# Side-chain swaps in a minibinder against ribosomal protein bL17

The target is large ribosomal subunit protein bL17 from Leptospirillum.

Target sequence: MRHRMQGRQFGRDSRHRQAMFRSMITSFFEHEKIETTTMKAKELKPMIEKMITKARVKNINILRDLLKTIRDKDVAFHLLDEIAPRFSTRPGGYTRIVKTRRRIGDGAEMAILELVESGRSLSDKRKSELAAQKPKKKSSEETKSSDKEVAAKS

Starting binder sequence: DDPDEKGELARYAEGMIDDAGEPIEFNDAILRLLNRSYREMNRLEDDLRDAADDGDADDRADDAMDDFLDRFEDELIRLLREQRQ

Folding the sequences together gives this model.
Amino acid sequence: MRHRMQGRQFGRDSRHRQAMFRSMITSFFEHEKIETTTMKAKELKPMIEKMITKARVKNINILRDLLKTIRDKDVAFHLLDEIAPRFSTRPGGYTRIVKTRRRIGDGAEMAILELVESGRSLSDKRKSELAAQKPKKKSSEETKSSDKEVAAKS
Amino acid sequence: DDPDEKGELARYAEGMIDDAGEPIEFNDAILRLLNRSYREMNRLEDDLRDAADDGDADDRADDAMDDFLDRFEDELIRLLREQRQ
Repeated sequence: MRHRMQGRQFGRDSRHRQAMFRSMITSFFEHEKIETTTMKAKELKPMIEKMITKARVKNINILRDLLKTIRDKDVAFHLLDEIAPRFSTRPGGYTRIVKTRRRIGDGAEMAILELVESGRSLSDKRKSELAAQKPKKKSSEETKSSDKEVAAKS
Repeated sequence: DDPDEKGELARYAEGMIDDAGEPIEFNDAILRLLNRSYREMNRLEDDLRDAADDGDADDRADDAMDDFLDRFEDELIRLLREQRQ
């Protein structure tokens, strides 16, 4: 008589949705914009604006709260040090949604959610740092004859 | 060859205020915590990135980051309070 109830696990769907939003929020603060459906952009906007308001105060409790969502310290500090100060005197309205086009295939209405005041994004800074790490040798033949040169420089 | 890794996290923490609203002063114990924590955060972030395609590994990496963040906050608050005595 034990087959009457089969447990159903619905917490996984909520956990996956939360992880999706954490990823989208992190990407937004790294790039200072995100392209997604208009519906997701409208859902993200209040979340992101609340985080910007929190980030206007740089204290330990706020840092911890940001890191629970943004699991990348560089992005969290970029929000605290670069993004939030842009809005220190603004009472709200830090982002805007700009409709772009309908997605081919399913026709979903697409939009860009972006900061109303932009600066050099952490994404641009990371691209610049990656380019500076590549050795700029004139010749690109280095096959492997100079193994010790690669090892010596680092 | 290596500059000051403690300078990186101390630079991130520049301007931060404590739970009482006062600027944080970096004594030696706080600087040592920041140095250890910077390295650990880098490692945990790498673990999260490496686990992206494996749900169990991703859950474990998330849990490890949560545990670290709780310990880091607790220890930092404790050191800040001791500094003020």

All structures and outcomes described here are computed predictions, untested by experiment.

## M41->V and D62->W

With M41->V and D62->W, the binder is predicted to fall far short of the starting design, the first template. In the template, binder M41 in helix 2 rests against target K73, while binder D62 in helix 3 forms salt bridges with target R22 and R71. The mutant cannot be placed reliably. A shortened side chain at 41 or a bulky ring at 62 could be responsible.

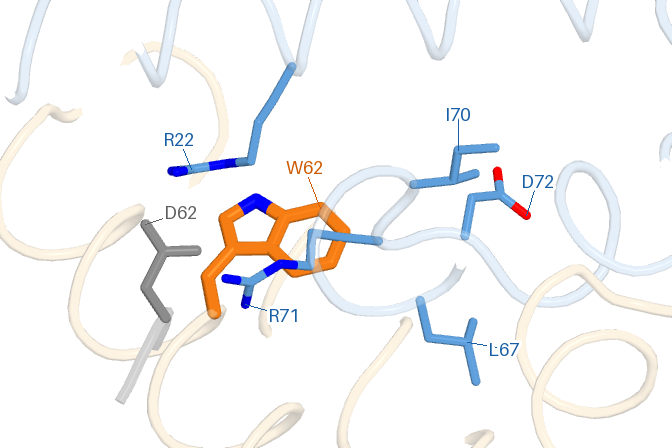
D62->W overlaid on the template's pose, with the old side chain gray, the new one orange and target residues, including R22 and R71, blue. Throughout, dashed lines are the polar contacts of just the one model drawn; some don't hold up in repeat predictions, and the text doesn't count them.

## M16->W

M16->W is likely detrimental to predicted binding, relative to the template. The binder's loop residue M16 nestles among target K58, N59, I60 and L63, whereas the tryptophan mutant has no dependable pose. A flexible methionine may fit where a rigid indole cannot.

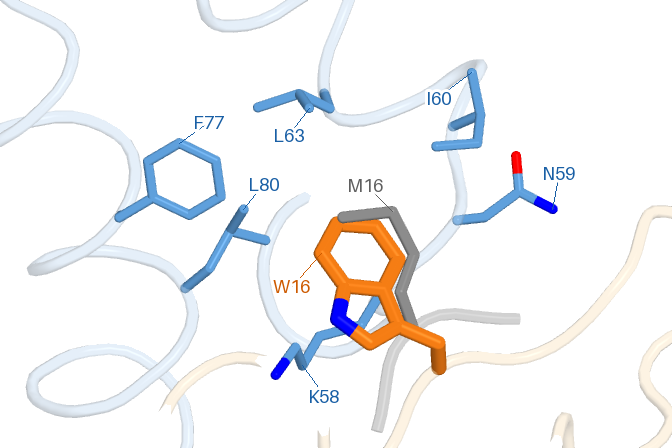
M16->W with target K58, N59, I60 and L63.

## A13->L and D62->N

Introduced together, A13->L and D62->N produce a large gain in predicted binding, and this mutant becomes the template. In binder helix 1, A13 only grazes target K58 and F77, while leucine packs against F77. Binder N62 trades the aspartate's salt bridges for a hydrogen bond to target R22. Binder I17 also gains a backbone hydrogen bond with target I60, and binder D59 settles against target R15. Better burial of F77 is a plausible cause, but neither swap is tested alone.

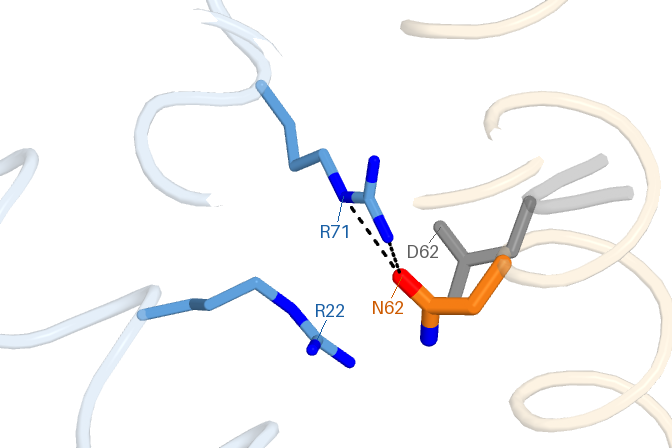
D62->N with target R22 and R71.

## L13->M

The L13->M mutant is expected to bind better than the template and replaces it. Binder M13 keeps leucine's contact with target F77 and also reaches target L63, suggesting that a longer, unbranched chain suits this hydrophobic patch.

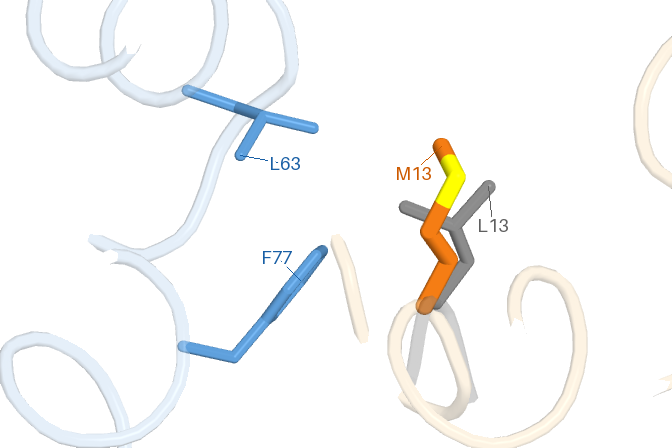
L13->M with target L63 and F77.

## Y38->W

With Y38->W, the binder is predicted to perform like the template. Either ring at this helix 2 position lies against target K73, so the larger one appears to add nothing.

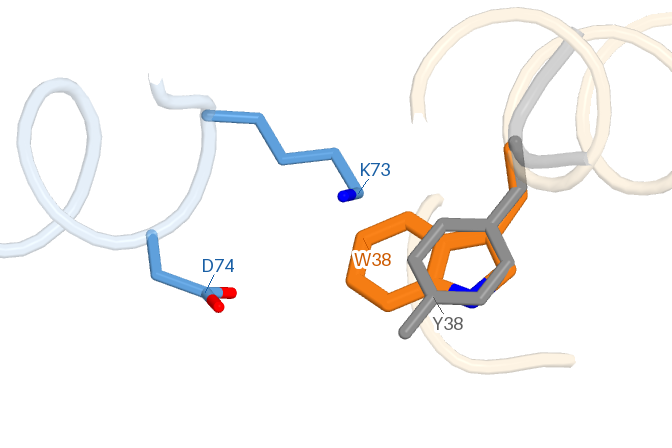
Y38->W with target K73 and D74.

## L48->A and E73->D

Pairing L48->A with E73->D is likely detrimental to modelled binding. Binder L48 in helix 2 leans on target R71, whereas alanine makes no lasting contact. In helix 3, binder D73 retains the glutamate's packing and salt bridge with target R64. Elsewhere, binder I24, N62 and D70 lose interactions with target I60, R71 and R64, respectively. Either shortened side chain might loosen the interface.

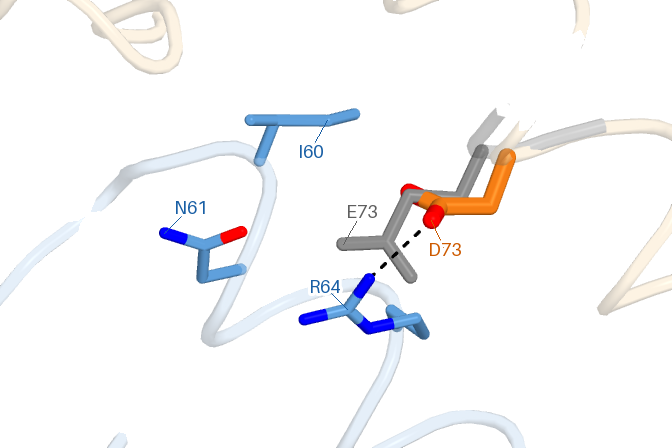
E73->D with target I60, N61 and R64.

## M13->T and D19->L

Placed in the template, M13->T and D19->L produce a large loss in predicted binding. Binder M13 had covered target L63 and F77, while D19 in the binder's loop only brushed target I60. No reliable pose emerges for the mutant. Short, polar threonine probably serves the hydrophobic patch poorly, although the loop swap may contribute.

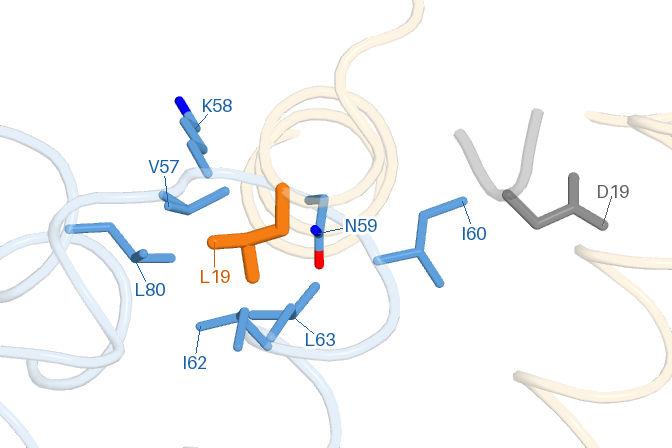
D19->L overlaid on the template's pose, with target K58, N59 and I60.

## L9->V and Y12->E

The mutant carrying L9->V and Y12->E is expected to bind far worse than the template. Both original helix 1 residues contact target F77. Binder Y12 also packs against and hydrogen-bonds to target D74, and its backbone bonds to target K58. The mutant's placement is uncertain. Glutamate removes an aromatic ring and may repel D74, while valine may be too short to reach F77.

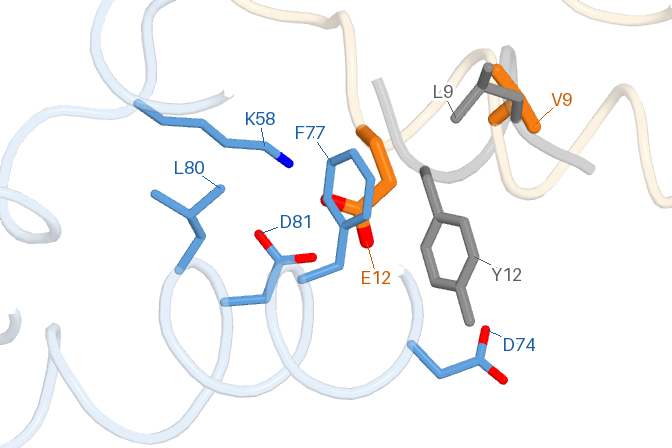
Y12->E and L9->V overlaid on the template's pose, with target K58, D74 and F77.

## M16->R

With M16->R, the binder is predicted to underperform the template by a wide margin. Arginine leaves the methionine's site among target K58, N59, I60 and L63 to lie against target F77 and L80 and pair with D81. Binder M13 picks up target I60, but binder Y12 and E14 lose their backbone hydrogen bonds to target K58, and Y12 stops packing against target D74. The new salt bridge apparently cannot compensate for disturbing the loop.

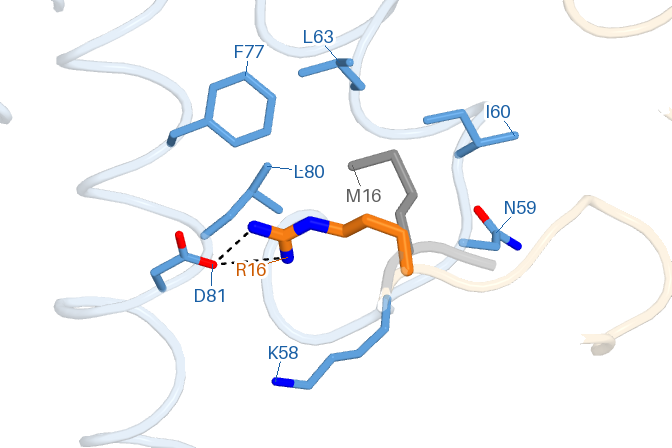
M16->R with target K58, I60, L63, F77, L80 and D81.

## Y38->V and L69->R

Together, Y38->V and L69->R are likely very detrimental to predicted binding. Binder V38 still touches target K73. In helix 3, binder L69 lies against target L67 and K68; arginine keeps the L67 contact and hydrogen-bonds to the target backbone at L67 and I70, but sits near the positive target R71. Binder E8 also approaches target D74, and binder D70 loses its salt bridge to target R64. Repulsion between like charges is a reasonable explanation, though the swaps cannot be separated.

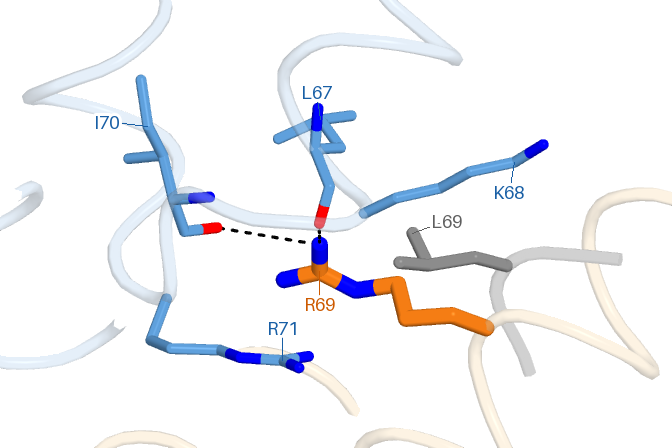
L69->R with target L67, K68, I70 and R71.

## I17->Y

Introduced into the template, I17->Y produces a large loss in computed binding. The binder's loop residue I17 forms backbone-to-backbone hydrogen bonds with target K58 and I60 and rests on target N59. Tyrosine leaves the complex without a trustworthy pose, perhaps because its ring obstructs this close backbone pairing.

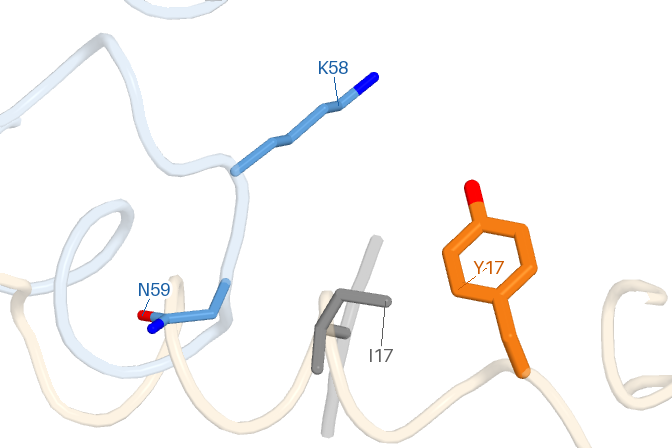
I17->Y overlaid on the template's pose, with target K58 and N59.

## E73->S

The E73->S mutant is expected to bind about as well as the template, which is retained. Binder S73 still lies against target R64, with a hydrogen bond replacing the salt bridge. Binder N62 gains a backbone hydrogen bond to target R71, and binder I24 loses touch with target I60. A negative charge at 73 thus seems dispensable.

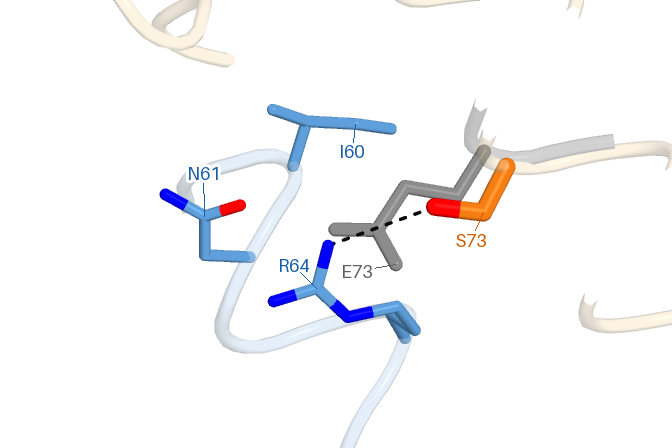
E73->S with target I60, N61 and R64.

## I17->K

With I17->K, the binder is predicted to match the template, and the swap is not kept. Lysine preserves the backbone bonds to target K58 and I60 and the contact with target N59. Since these bonds use main-chain atoms, the position may accept quite different side chains, provided they fit.

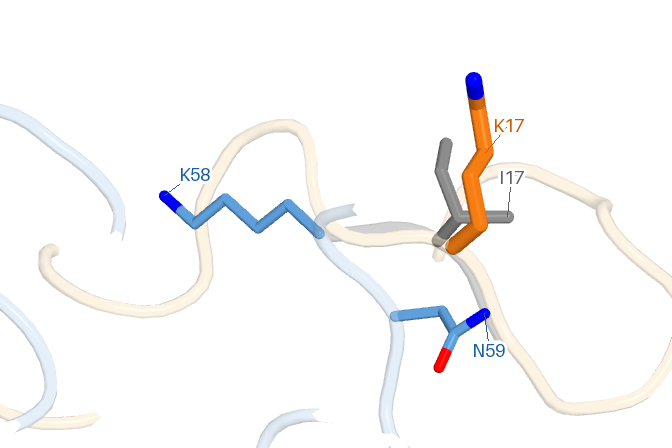
I17->K with target K58 and N59.

## D59->W

D59->W is likely neutral for predicted binding, so the template stands. In helix 3, binder D59 engages target R15 through packing, a salt bridge and a backbone hydrogen bond. Tryptophan keeps only the packing, and binder D56 loses its salt bridge to target R12. These polar contacts may contribute little, or the broad ring may offset their loss.

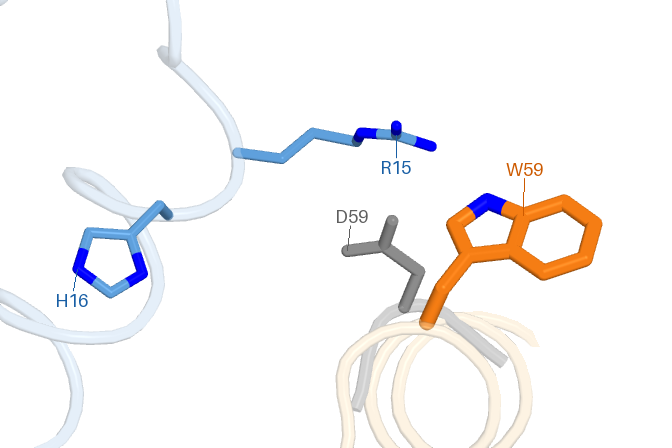
D59->W with target R15 and H16.

## E14->K and E45->D

Added to the template, E14->K and E45->D produce a large loss in modelled binding. In the binder's loop, K14 keeps the backbone bond to target K58. In helix 2, binder E45 packs against target R71 and D72 and engages both the charge and the backbone of target K73. Aspartate retains only the unfavorable proximity to D72. Binder M65 and D66 also lose target R71, and binder I17 loses its bond to target I60. Aspartate's shorter reach could explain this, but the charge reversal at 14 cannot be excluded.

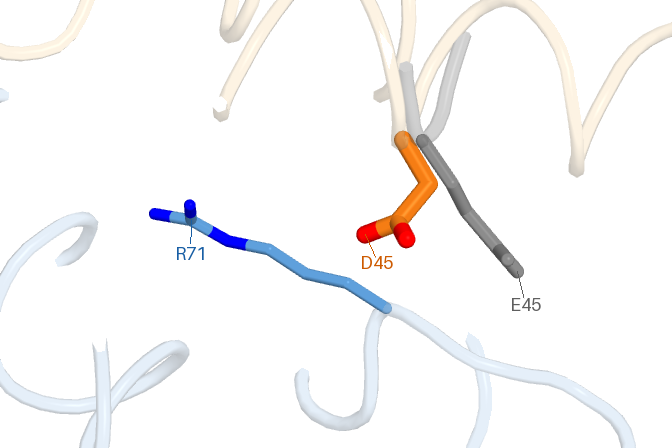
E45->D with target R71, the template overlaid on the mutant's pose.

## I17->L and E73->F

The mutant with I17->L and E73->F is expected to bind better and becomes the template. Binder L17 reproduces the isoleucine's contacts. Binder F73 gives up the salt bridge to target R64 but spreads across target I60, L63, R64 and L67, while binder D74 now pairs with R64. Binder I24 and E45 stop packing against target I60 and R71, respectively. Wider hydrophobic coverage may underlie the gain, although neither swap is isolated.

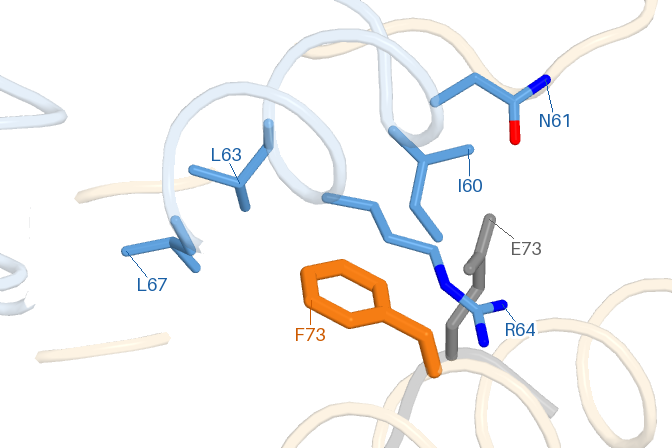
E73->F with target I60, L63, R64 and L67.

## D74->Q

With D74->Q, the binder is predicted to perform like the template, which stays unchanged. Binder D74 in helix 3 forms a salt bridge with target R64, whereas glutamine has no persistent partner. The bridge may be redundant, since binder D70 also pairs with R64.

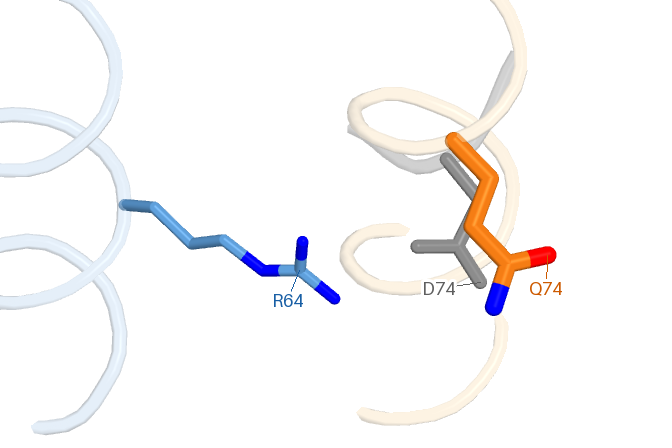
D74->Q with target R64.

## The final design and the target's preferences

The best design carries A13->M, I17->L, D62->N and E73->F. It is predicted to bind far better than the start, with a confidently modelled interface.

Final binder sequence: DDPDEKGELARYMEGMLDDAGEPIEFNDAILRLLNRSYREMNRLEDDLRDAADDGDADDRANDAMDDFLDRFFDELIRLLREQRQ

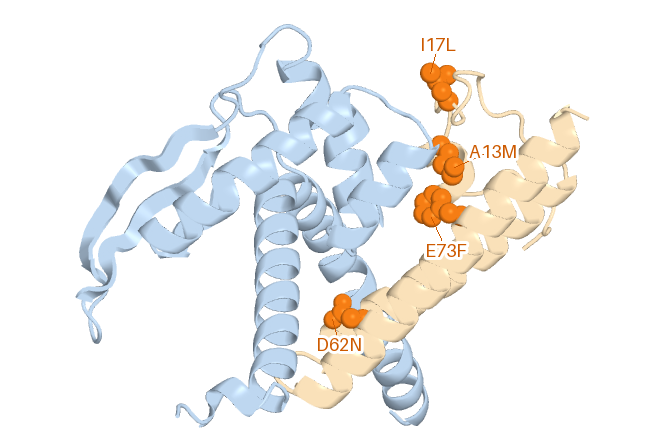
The final complex, with the target pale blue, the binder pale orange and side chains that differ from the start as orange spheres.

The predictions favor hydrophobic coverage of target I60, L63, L67 and F77. The binder supplies it through methionines at 13 and 16, aromatic rings at 12 and 73, and leucines at 9, 69 and 76. Its loop backbone pairs with target K58 and I60, with isoleucine, leucine or lysine accepted at binder position 17.

Around this core, the favored designs meet the target's basic residues with polar and acidic partners: binder E45 reaches target K73, N62 meets R22, D66 meets R71, and D70 meets R64. Binder L48 adds packing against R71. Binder positions 38, 59 and 74 tolerate the single swaps tried.

The predictions disfavor tryptophan or arginine at binder position 16 and tyrosine at 17. With less certainty, because the evidence comes from paired swaps, they also argue against glutamate at 12, threonine at 13, tryptophan at 62, arginine at 69 and shorter side chains at 45 and 48.